The target is a plasmid stabilization system protein from Terriglobia: MKIEFLPRAEGDIIRQFRYYLVEQEAPMTAMRFREAVIESVKHLQPHPPIGSLFPGSIPGLRSWPVKGFEMIRIYYFEAPGCLRVVRVLHGKREVRRILKWEE

The starting binder is an antibody Fv, comprising heavy and light variable domains: VH: QVQLQQPGAELVQPGTSVRLSCKASGYTFTTYAMHWVKQRPGQGLEWIGEIFPYVGFANYNEKFKTKATLTVDKSSSTAYMQLSSLTSEDSAVYYCTRDLLFRMILAYWGQGTLVTVSA VL: DIQMTQSPASLSASVGETVTITCRASGNISFFLAWYQQKQGKSPQLLVYNTNNLADGVPSRFSGSESGTQYSLKINSLQPEDFGSYYCQHGGYTPATFGSGTKLELK

Folding the sequences together gives this model.
């Protein structure tokens, strides 16, 4: 199964990484976050339906928490032969606004 | 277009230090980590470490922690690696390379610098 | 550290043949495997990332696959420009580690 990070998801990951590295001056936290995102996607790849369905405008959208960073969730869906990571976002309220608004 | 420019060769004396350069262009230098890779004939490829240019934080392979020091100059978009206490084991080609979005997949490579430590 | 065991170390083949190179990971690296081509005197070039995604500009005669902890690079219908060295690399954890390489030579 292929793994695809959509451009906005990649931007989300970079912004969160920079938040830890620059704003929090926490390089070790930034490294742990990078590894946690990788581990979480590894965990999803063999069994994509283990993520919770996210109710909203995008059919089949699921979410999975980043291990050790549980306020940050990976939003993804399964396409034929592919797992697509759409966003990596902090906070439930902003997620509903962002995903709804972009539609 | 992403480009990483490295000098072609350095001839150095044992016991000295050398500083290798990697000038980046074609992308925002501070956005991505810069990686360094060693290649000796018959030894394959070894990852030395990465540096995050925005803050200058470097993360090293334990094997190279005392051999290599990674730095950057943000104003010139240039990454540096200093190799200390040179021995013949340090004779190799050294590459700078940029990853693909924090996944440690090395998408863009410099041409490499051949370091020769004269016996 | 994850070790990558690459085979074969060398391979002789003719233009037009199909060849397969393999890497075995010492642990679970999931899809985080890349393949690089290195021609003599040149820097490595990314061919495949995330196990089976072709890098930009790489011909479709190259393909990657996995089975458990074994990863394969297949080259259909070899061309003269395909001769050189090939390396696998995992990128999921630090330190990144490379396979020992496969030298693909014209028979």
């Amino acid at each position: 199964m292929k793994i695809e990070f959509l451009p906005r998801a990649e931007g989300d990951i970079i912004r969160q990484f920079r938040y830890y590295l620059v704003e929090q001056e926490a390089p070790m936290t930034a490294m742990r976050f990078r590894e946690a995102v990788i581990e979480s996607v590894k965990h999803l790849q063999p069994h994509p339906p283990i993520g919770s369905l996210f109710p909203g405008s995008i059919p089949g959208l699921r979410s999975w928490p980043v291990k050790g960073f549980e306020m940050i969730r990976i939003y993804y869906f399964e396409a034929p032969g592919c797992l697509r990571v759409v966003r990596v976002l902090h906070g439930k309220r902003e997620v509903r606004r962002i995903l709804k608004w972009e539609e | 277009q992403v480009q990483l420019q490295q000098p072609g060769a350095e001839l150095v004396q044992p016991g000295t230090s050398v500083r290798l350069s990697c000038k980046a262009s074609g992308y925002t230098f501070t956005t991505y980590a810069m990686h360094w890779v060693k290649q000796r004939p018959g030894q394959g490829l070894e990852w030395i470490g990465e540096i995050f240019p925005y803050v200058g934080f470097a993360n090293y392979n334990e094997k190279f922690k005392t051999k290599a020091t990674l730095t950057v100059d943000k104003s010139s978009s240039t990454a540096y690696m200093q190799l200390s206490s040179l021995t013949s084991e340090d004779s190799a080609v050294y590459y700078c390379t940029r990853d693909l979005l924090f996944r440690m997949i090395l998408a863009y490579w410099g041409q490499g610098t051949l370091v020769t430590v004269s016996a | 550290d994850i070790q990558m065991t690459q085979s074969p170390a060398s391979l002789s083949a003719s233009v037009g043949e199909t060849v397969t190179i393999t890497c075995r990971a010492s642990g679970n690296i999931s899809f985080f495997l890349a393949w690089y081509q290195q021609k003599q005197g040149k820097s490595p070039q990314l061919l495949v990332y995330n196990t089976n995604n072709l890098a930009d500009g790489v011909p479709s005669r190259f393909s990657g696959s996995e089975s458990g902890t074994q990863y394969s690079l297949k080259i259909n219908s070899l061309q003269p420009e395909d001769f050189g060295s090939y390396y696998c690399q995992h990128g999921g954890y630090t330190p990144a580690t490379f396979g020992s390489g496969t030298k693909l030579e014209l028979k």

The site is largely helical, spanning target Glu10 to Gln45, with Lys2, Ile3 and Phe5 contributed by a strand. Hydrophobic target residues such as Phe17, Leu21, Met31 and Ile38 lie among charged ones, including Glu10, Arg34 and Lys42. In the starting complex, CDR-H2 covers the region around target Leu21 and Met31, CDR-H3 reaches Glu10 and Arg34, and the light chain meets the strand and the stretch from Ile38 to Gln45.

Binder residues are labelled heavy or light, and numbering is sequential along each chain. All structures and effects on binding come from computation, not from experiment.

## Trial 1: heavy p.Phe57Ile

Heavy p.Phe57Ile, in CDR-H2, ranks about level with the starting design, which remains the current lead. The phenylalanine rests against target Pro27 and Met31, whereas the smaller isoleucine keeps only Pro27. CDR-H3 contacts also rearrange, so the ring may be dispensable or its loss may be offset elsewhere.

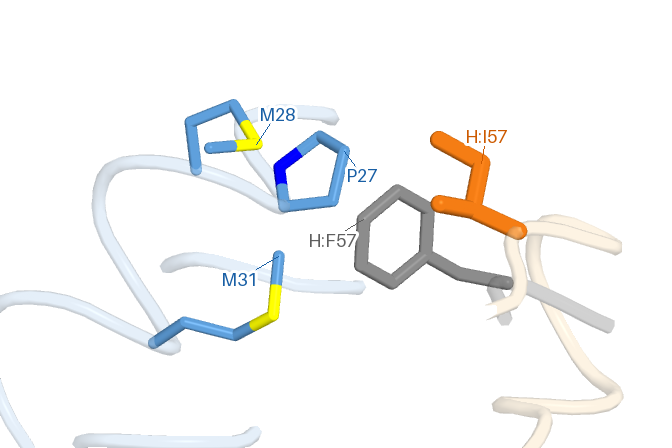
Heavy p.Phe57Ile beside target Pro27, Met28 and Met31, with the old side chain gray, the new one orange and target residues blue. These views use one predicted model apiece and draw its polar contacts as dashes; a bond that most other predictions lack is treated as absent in the text.

## Trial 2: heavy p.Val55Thr

Predicted binding is essentially unchanged by heavy p.Val55Thr in CDR-H2, and the mutation is not kept. Threonine has the branched shape of valine and preserves its contacts with target Leu21 and Val22. Elsewhere, the salt bridge from heavy Arg103 to target Glu10 disappears without evident cost.

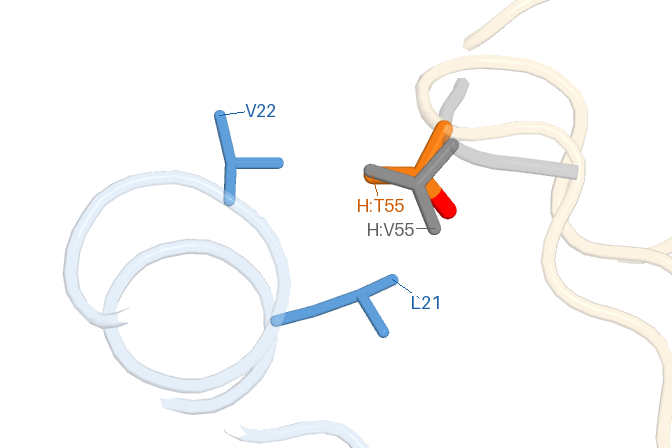
Heavy p.Val55Thr with target Leu21 and Val22.

## Trial 3: heavy p.Leu101Glu

The CDR-H3 mutation heavy p.Leu101Glu makes little difference to the ranking, so leucine stays. Both side chains lie against target Glu10. Glutamate brings like charges close together, which is usually unfavorable, yet this position appears to tolerate it.

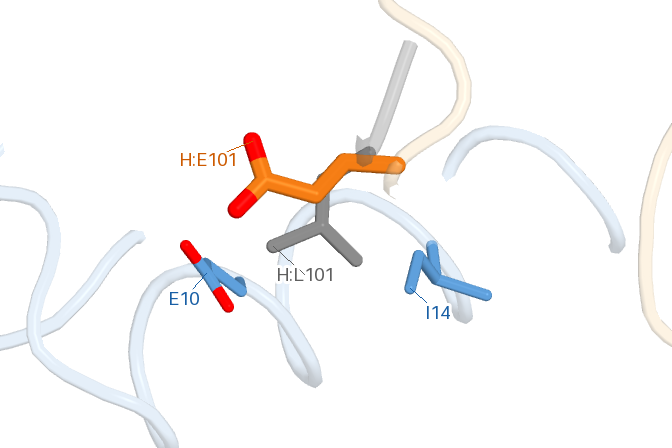
Heavy p.Leu101Glu near target Glu10 and Ile14.

## Trial 4: light p.Asn52Ser

Light p.Asn52Ser, in CDR-L2, is predicted to improve binding, and the variant becomes the current lead. Asparagine sits against target Lys2, while the shorter serine only grazes it. No new interaction appears, and the contacts do not explain the gain.

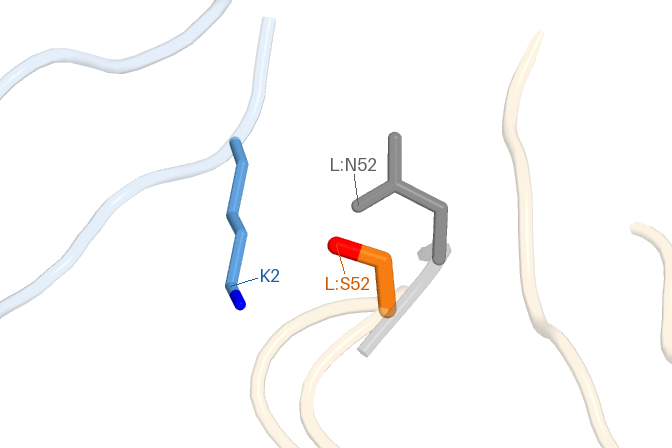
Light p.Asn52Ser beside target Lys2.

## Trial 5: light p.Phe32Tyr

With light p.Phe32Tyr in CDR-L1, the design ranks alongside the current lead and is set aside. The ring stays against target Ile38, and the added hydroxyl forms a hydrogen bond to that residue's backbone. The bond may merely repay the cost of removing the hydroxyl from water.

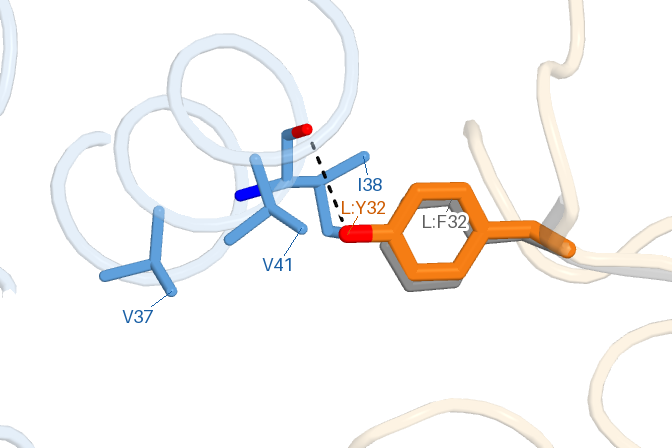
Light p.Phe32Tyr with target Val37, Ile38 and Val41.

## Trial 6: heavy p.Phe102Tyr + p.Met104Trp

Heavy p.Phe102Tyr + p.Met104Trp, both in CDR-H3, give a comparable predicted binder, and neither is retained. Heavy Phe102 contacts target Ile14 and Arg34, whereas tyrosine meets Ile13. Heavy Met104 only brushes target Arg34, and tryptophan finds no consistent partner. Another aromatic ring thus seems acceptable at heavy position 102, although the two effects cannot be separated.

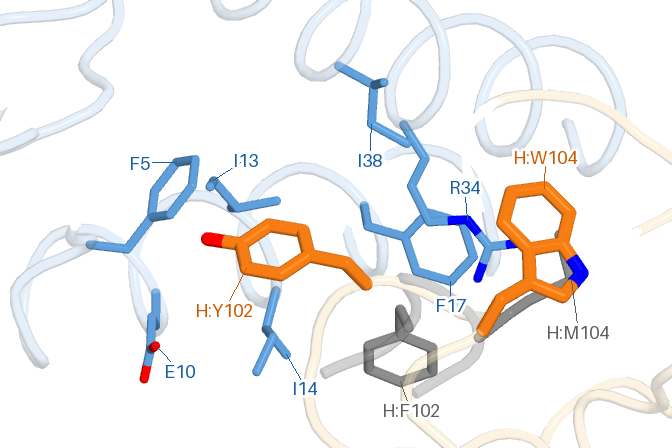
Heavy p.Phe102Tyr + p.Met104Trp among target residues including Ile13, Ile14 and Arg34.

## Trial 7: light p.Ser52Asp

Light p.Ser52Asp leaves predicted binding about where it was, so CDR-L2 keeps its serine. Aspartate turns a marginal contact with target Lys2 into close packing and a salt bridge. Such pairs often yield little at a protein surface, where water already stabilizes both charges, and that may apply here.

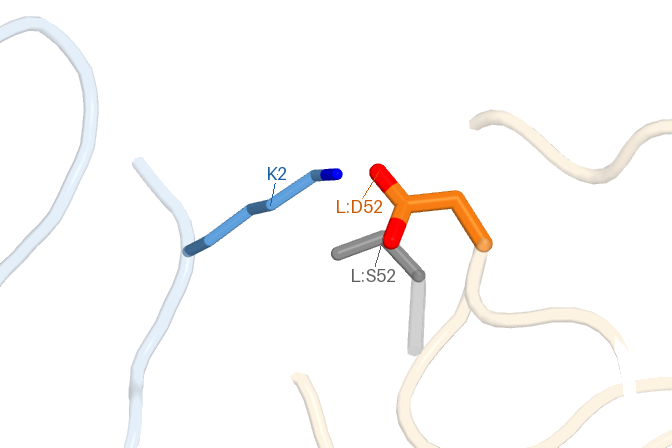
Light p.Ser52Asp next to target Lys2.

## Trial 8: light p.Phe32Trp + p.Tyr93Ser

The ranking holds steady under light p.Phe32Trp + p.Tyr93Ser, and the current lead stands. In CDR-L1, tryptophan preserves the contact with target Ile38. In CDR-L3, serine gives up the tyrosine's packing against target Glu39 and its hydrogen bonds to Glu39 and Lys42, and just skims Glu35. Either those interactions contribute little or the larger CDR-L1 ring compensates.

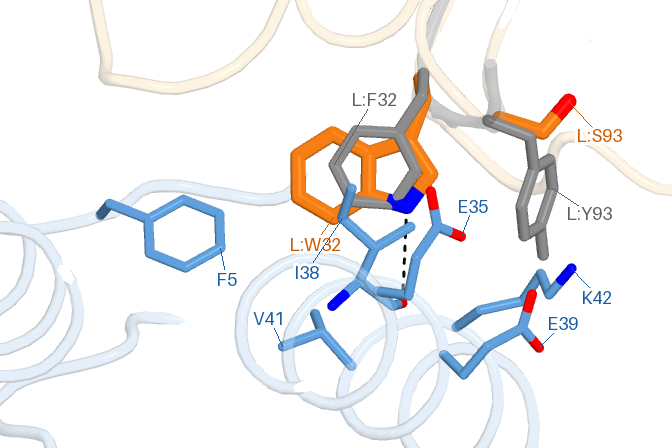
Light p.Phe32Trp + p.Tyr93Ser with target residues including Glu35, Ile38, Glu39 and Lys42.

## Trial 9: heavy p.Tyr54Val + light p.Phe31Tyr

Heavy p.Tyr54Val + light p.Phe31Tyr produce a better predicted binder, and both are carried forward. In CDR-H2, valine contacts target Val22 as tyrosine did. In CDR-L1, the new tyrosine keeps target Ile3 and Phe5 but loses Val41 and Gln45.

Nearby, light Phe32 replaces light Ser30 against target Lys42, and light Asn53 gains a hydrogen bond to target Lys2. The benefit may lie in this resettling of the light chain, but neither mutation can be credited alone.

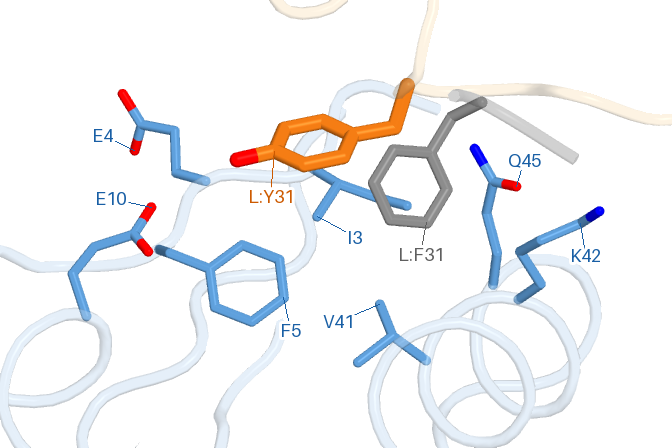
Light p.Phe31Tyr among target residues including Ile3, Phe5, Val41 and Gln45.

## Trial 10: light p.Gly92Ser

Light p.Gly92Ser, in CDR-L3, ranks better and joins the current lead. Like glycine, serine scarcely reaches target Ile38, so direct contact does not account for the result.

In CDR-L1, light Ser30 regains target Lys42, light Tyr31 exchanges target Phe5 for Lys2, and light Phe32 picks up target Phe5. A backbone hydrogen bond from heavy Thr30 to target Arg18 is lost. Serine allows less backbone freedom than glycine and may act indirectly on the neighboring loop.

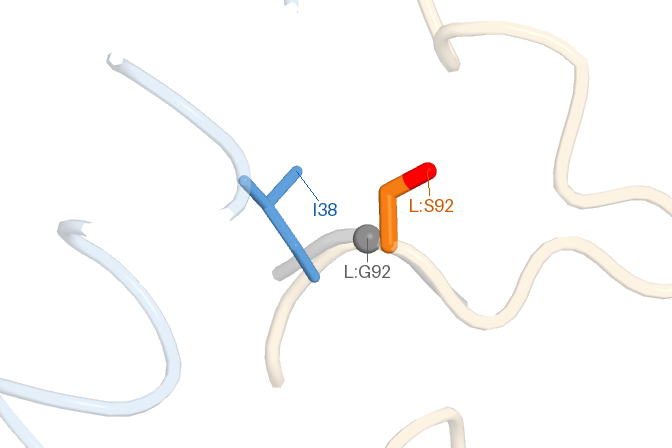
Light p.Gly92Ser near target Ile38.

## Trial 11: heavy p.Phe102Asp

Heavy p.Phe102Asp yields a far poorer predicted binder and is discarded. In the current lead, this CDR-H3 ring nestles among target Phe5, Ile13, Arg34 and Ile38. Aspartate loses that packing and places a negative charge near target Glu10, whose salt bridge with heavy Arg103 also breaks. CDR-L1 contacts shift as well.

Since a like charge is tolerated at heavy position 101, the likely problem is putting one where a ring fills a largely hydrophobic patch.

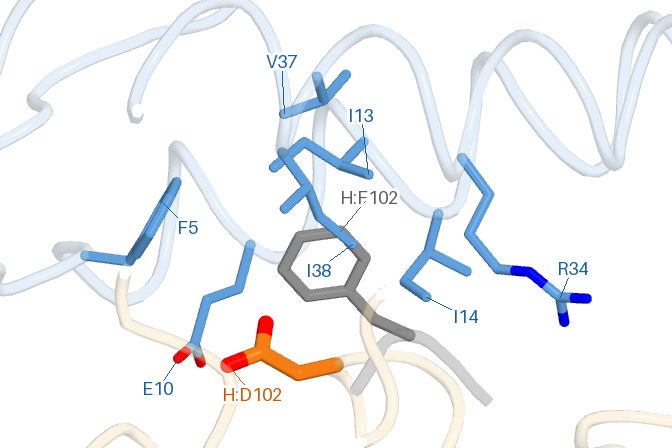
Heavy p.Phe102Asp with target residues including Phe5, Glu10, Ile13, Arg34 and Ile38.

## Trial 12: heavy p.Thr31Ser + light p.Ser92Gly

Together, heavy p.Thr31Ser + light p.Ser92Gly are neutral for predicted binding and are not adopted. Before and after, the CDR-H1 residue makes only glancing contact with target Arg18, as does the CDR-L3 residue with target Ile38. Light Thr94 gains a hydrogen bond to target Glu35, while heavy Phe102 loses target Phe5. Restoring glycine carries no clear penalty in this pairing, so the serine's advantage may depend on context or be offset by the heavy mutation.

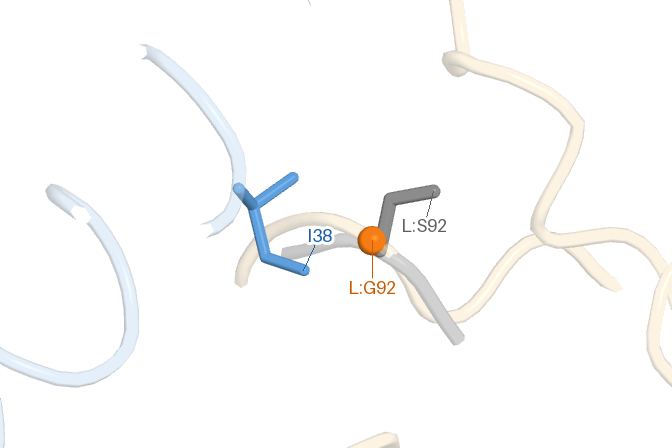
Light p.Ser92Gly beside target Ile38.

## Trial 13: light p.Tyr31Ile

Light p.Tyr31Ile ranks much like the current lead, and tyrosine remains in CDR-L1. The side chain's contact moves from target Lys2 to Ile3. Meanwhile, heavy Phe102 trades target Phe5 for Ile14 and a backbone hydrogen bond to Arg34. An aromatic ring appears unnecessary at light position 31.

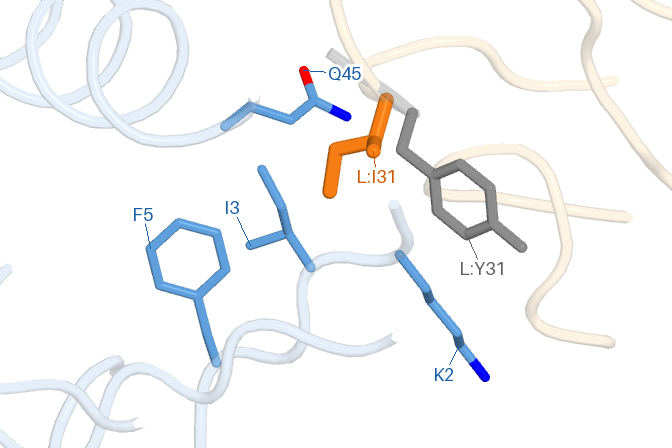
Light p.Tyr31Ile with target Lys2, Ile3, Phe5 and Gln45.

## Trial 14: light p.Phe32Tyr

Repeated on the current lead, light p.Phe32Tyr is predicted to impair binding and is dropped. The CDR-L1 phenylalanine now touches target Phe5 and Ile38, whereas tyrosine meets Ile38 and Lys42, without the backbone hydrogen bond of trial 5. Elsewhere, heavy Asn59 loses target Met31, and light Tyr93 gains a hydrogen bond to target Glu39.

A once neutral mutation may be costly here because there is now a contact with target Phe5 to lose, and no bond from the new hydroxyl to the target to compensate.

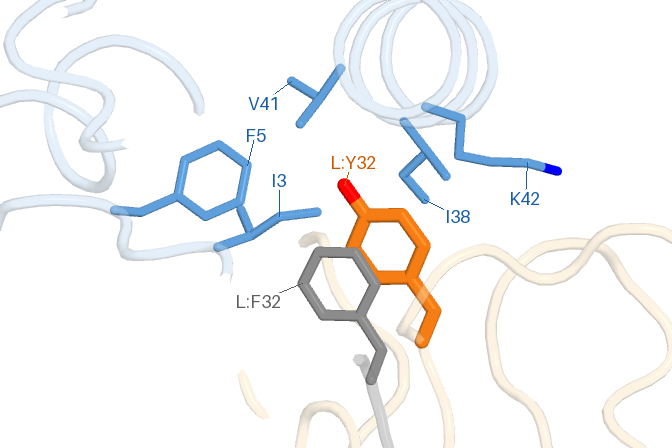
Light p.Phe32Tyr among target residues including Phe5, Ile38 and Lys42.

## Trial 15: heavy p.Arg103Ile

The design bearing heavy p.Arg103Ile ranks worse, so CDR-H3 keeps its arginine. Isoleucine cannot form the salt bridge to target Glu10 and makes only faint contact with target Ile38, although light Tyr93 gains a hydrogen bond to target Glu39. Because the bridge disappears harmlessly in trial 2, arginine's reach and positive charge may matter more than that exact pairing.

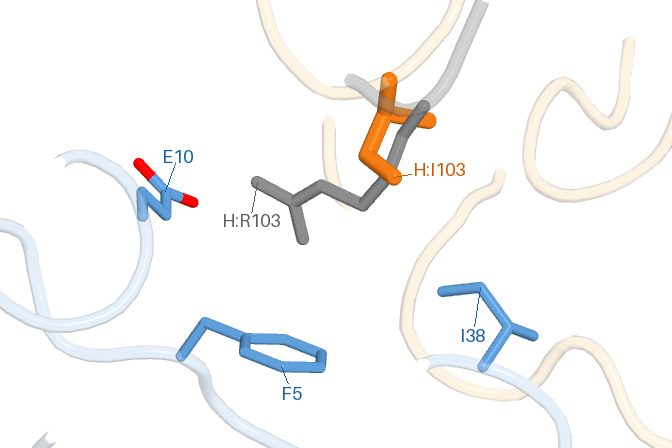
Heavy p.Arg103Ile with target Phe5, Glu10 and Ile38.

## The resulting design and the target's preferences

The best design overall is the one reached in trial 10: VH: QVQLQQPGAELVQPGTSVRLSCKASGYTFTTYAMHWVKQRPGQGLEWIGEIFPVVGFANYNEKFKTKATLTVDKSSSTAYMQLSSLTSEDSAVYYCTRDLLFRMILAYWGQGTLVTVSA VL: DIQMTQSPASLSASVGETVTITCRASGNISYFLAWYQQKQGKSPQLLVYNTSNLADGVPSRFSGSESGTQYSLKINSLQPEDFGSYYCQHGSYTPATFGSGTKLELK

It carries heavy p.Tyr54Val and light p.Phe31Tyr + p.Asn52Ser + p.Gly92Ser. It ranks far better than the starting Fv, and its interface is predicted with moderate confidence.

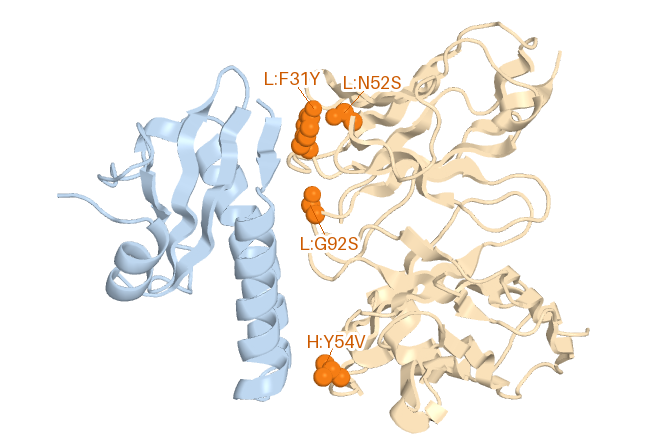
The final complex, with the target pale blue, the binder pale orange and side chains that differ from the start as orange spheres.

The predictions favor an aromatic ring at heavy position 102, set among target Phe5, Ile13, Arg34 and Ile38, with phenylalanine at light position 32 sharing Phe5 and Ile38. Beside these rings, they favor a long, positive side chain at heavy position 103, facing target Glu10. Heavy Glu50 pairs with target Arg34, and heavy Phe52 covers target Phe17, Leu21 and Met31, although neither is tested by mutation.

Serine is favored over the original residues at light positions 52 and 92, for reasons the contacts leave open, and heavy Val54 with light Tyr31 is favored as a pair. Heavy positions 55, 57 and 101 and light position 31 accept some variation.

The predictions argue most strongly against aspartate at heavy position 102, and also against isoleucine at heavy position 103 and, in the final background, tyrosine at light position 32. They favor preserving the central aromatic packing and its neighboring positive charge, while an added hydrogen bond or salt bridge does not by itself make a better predicted binder.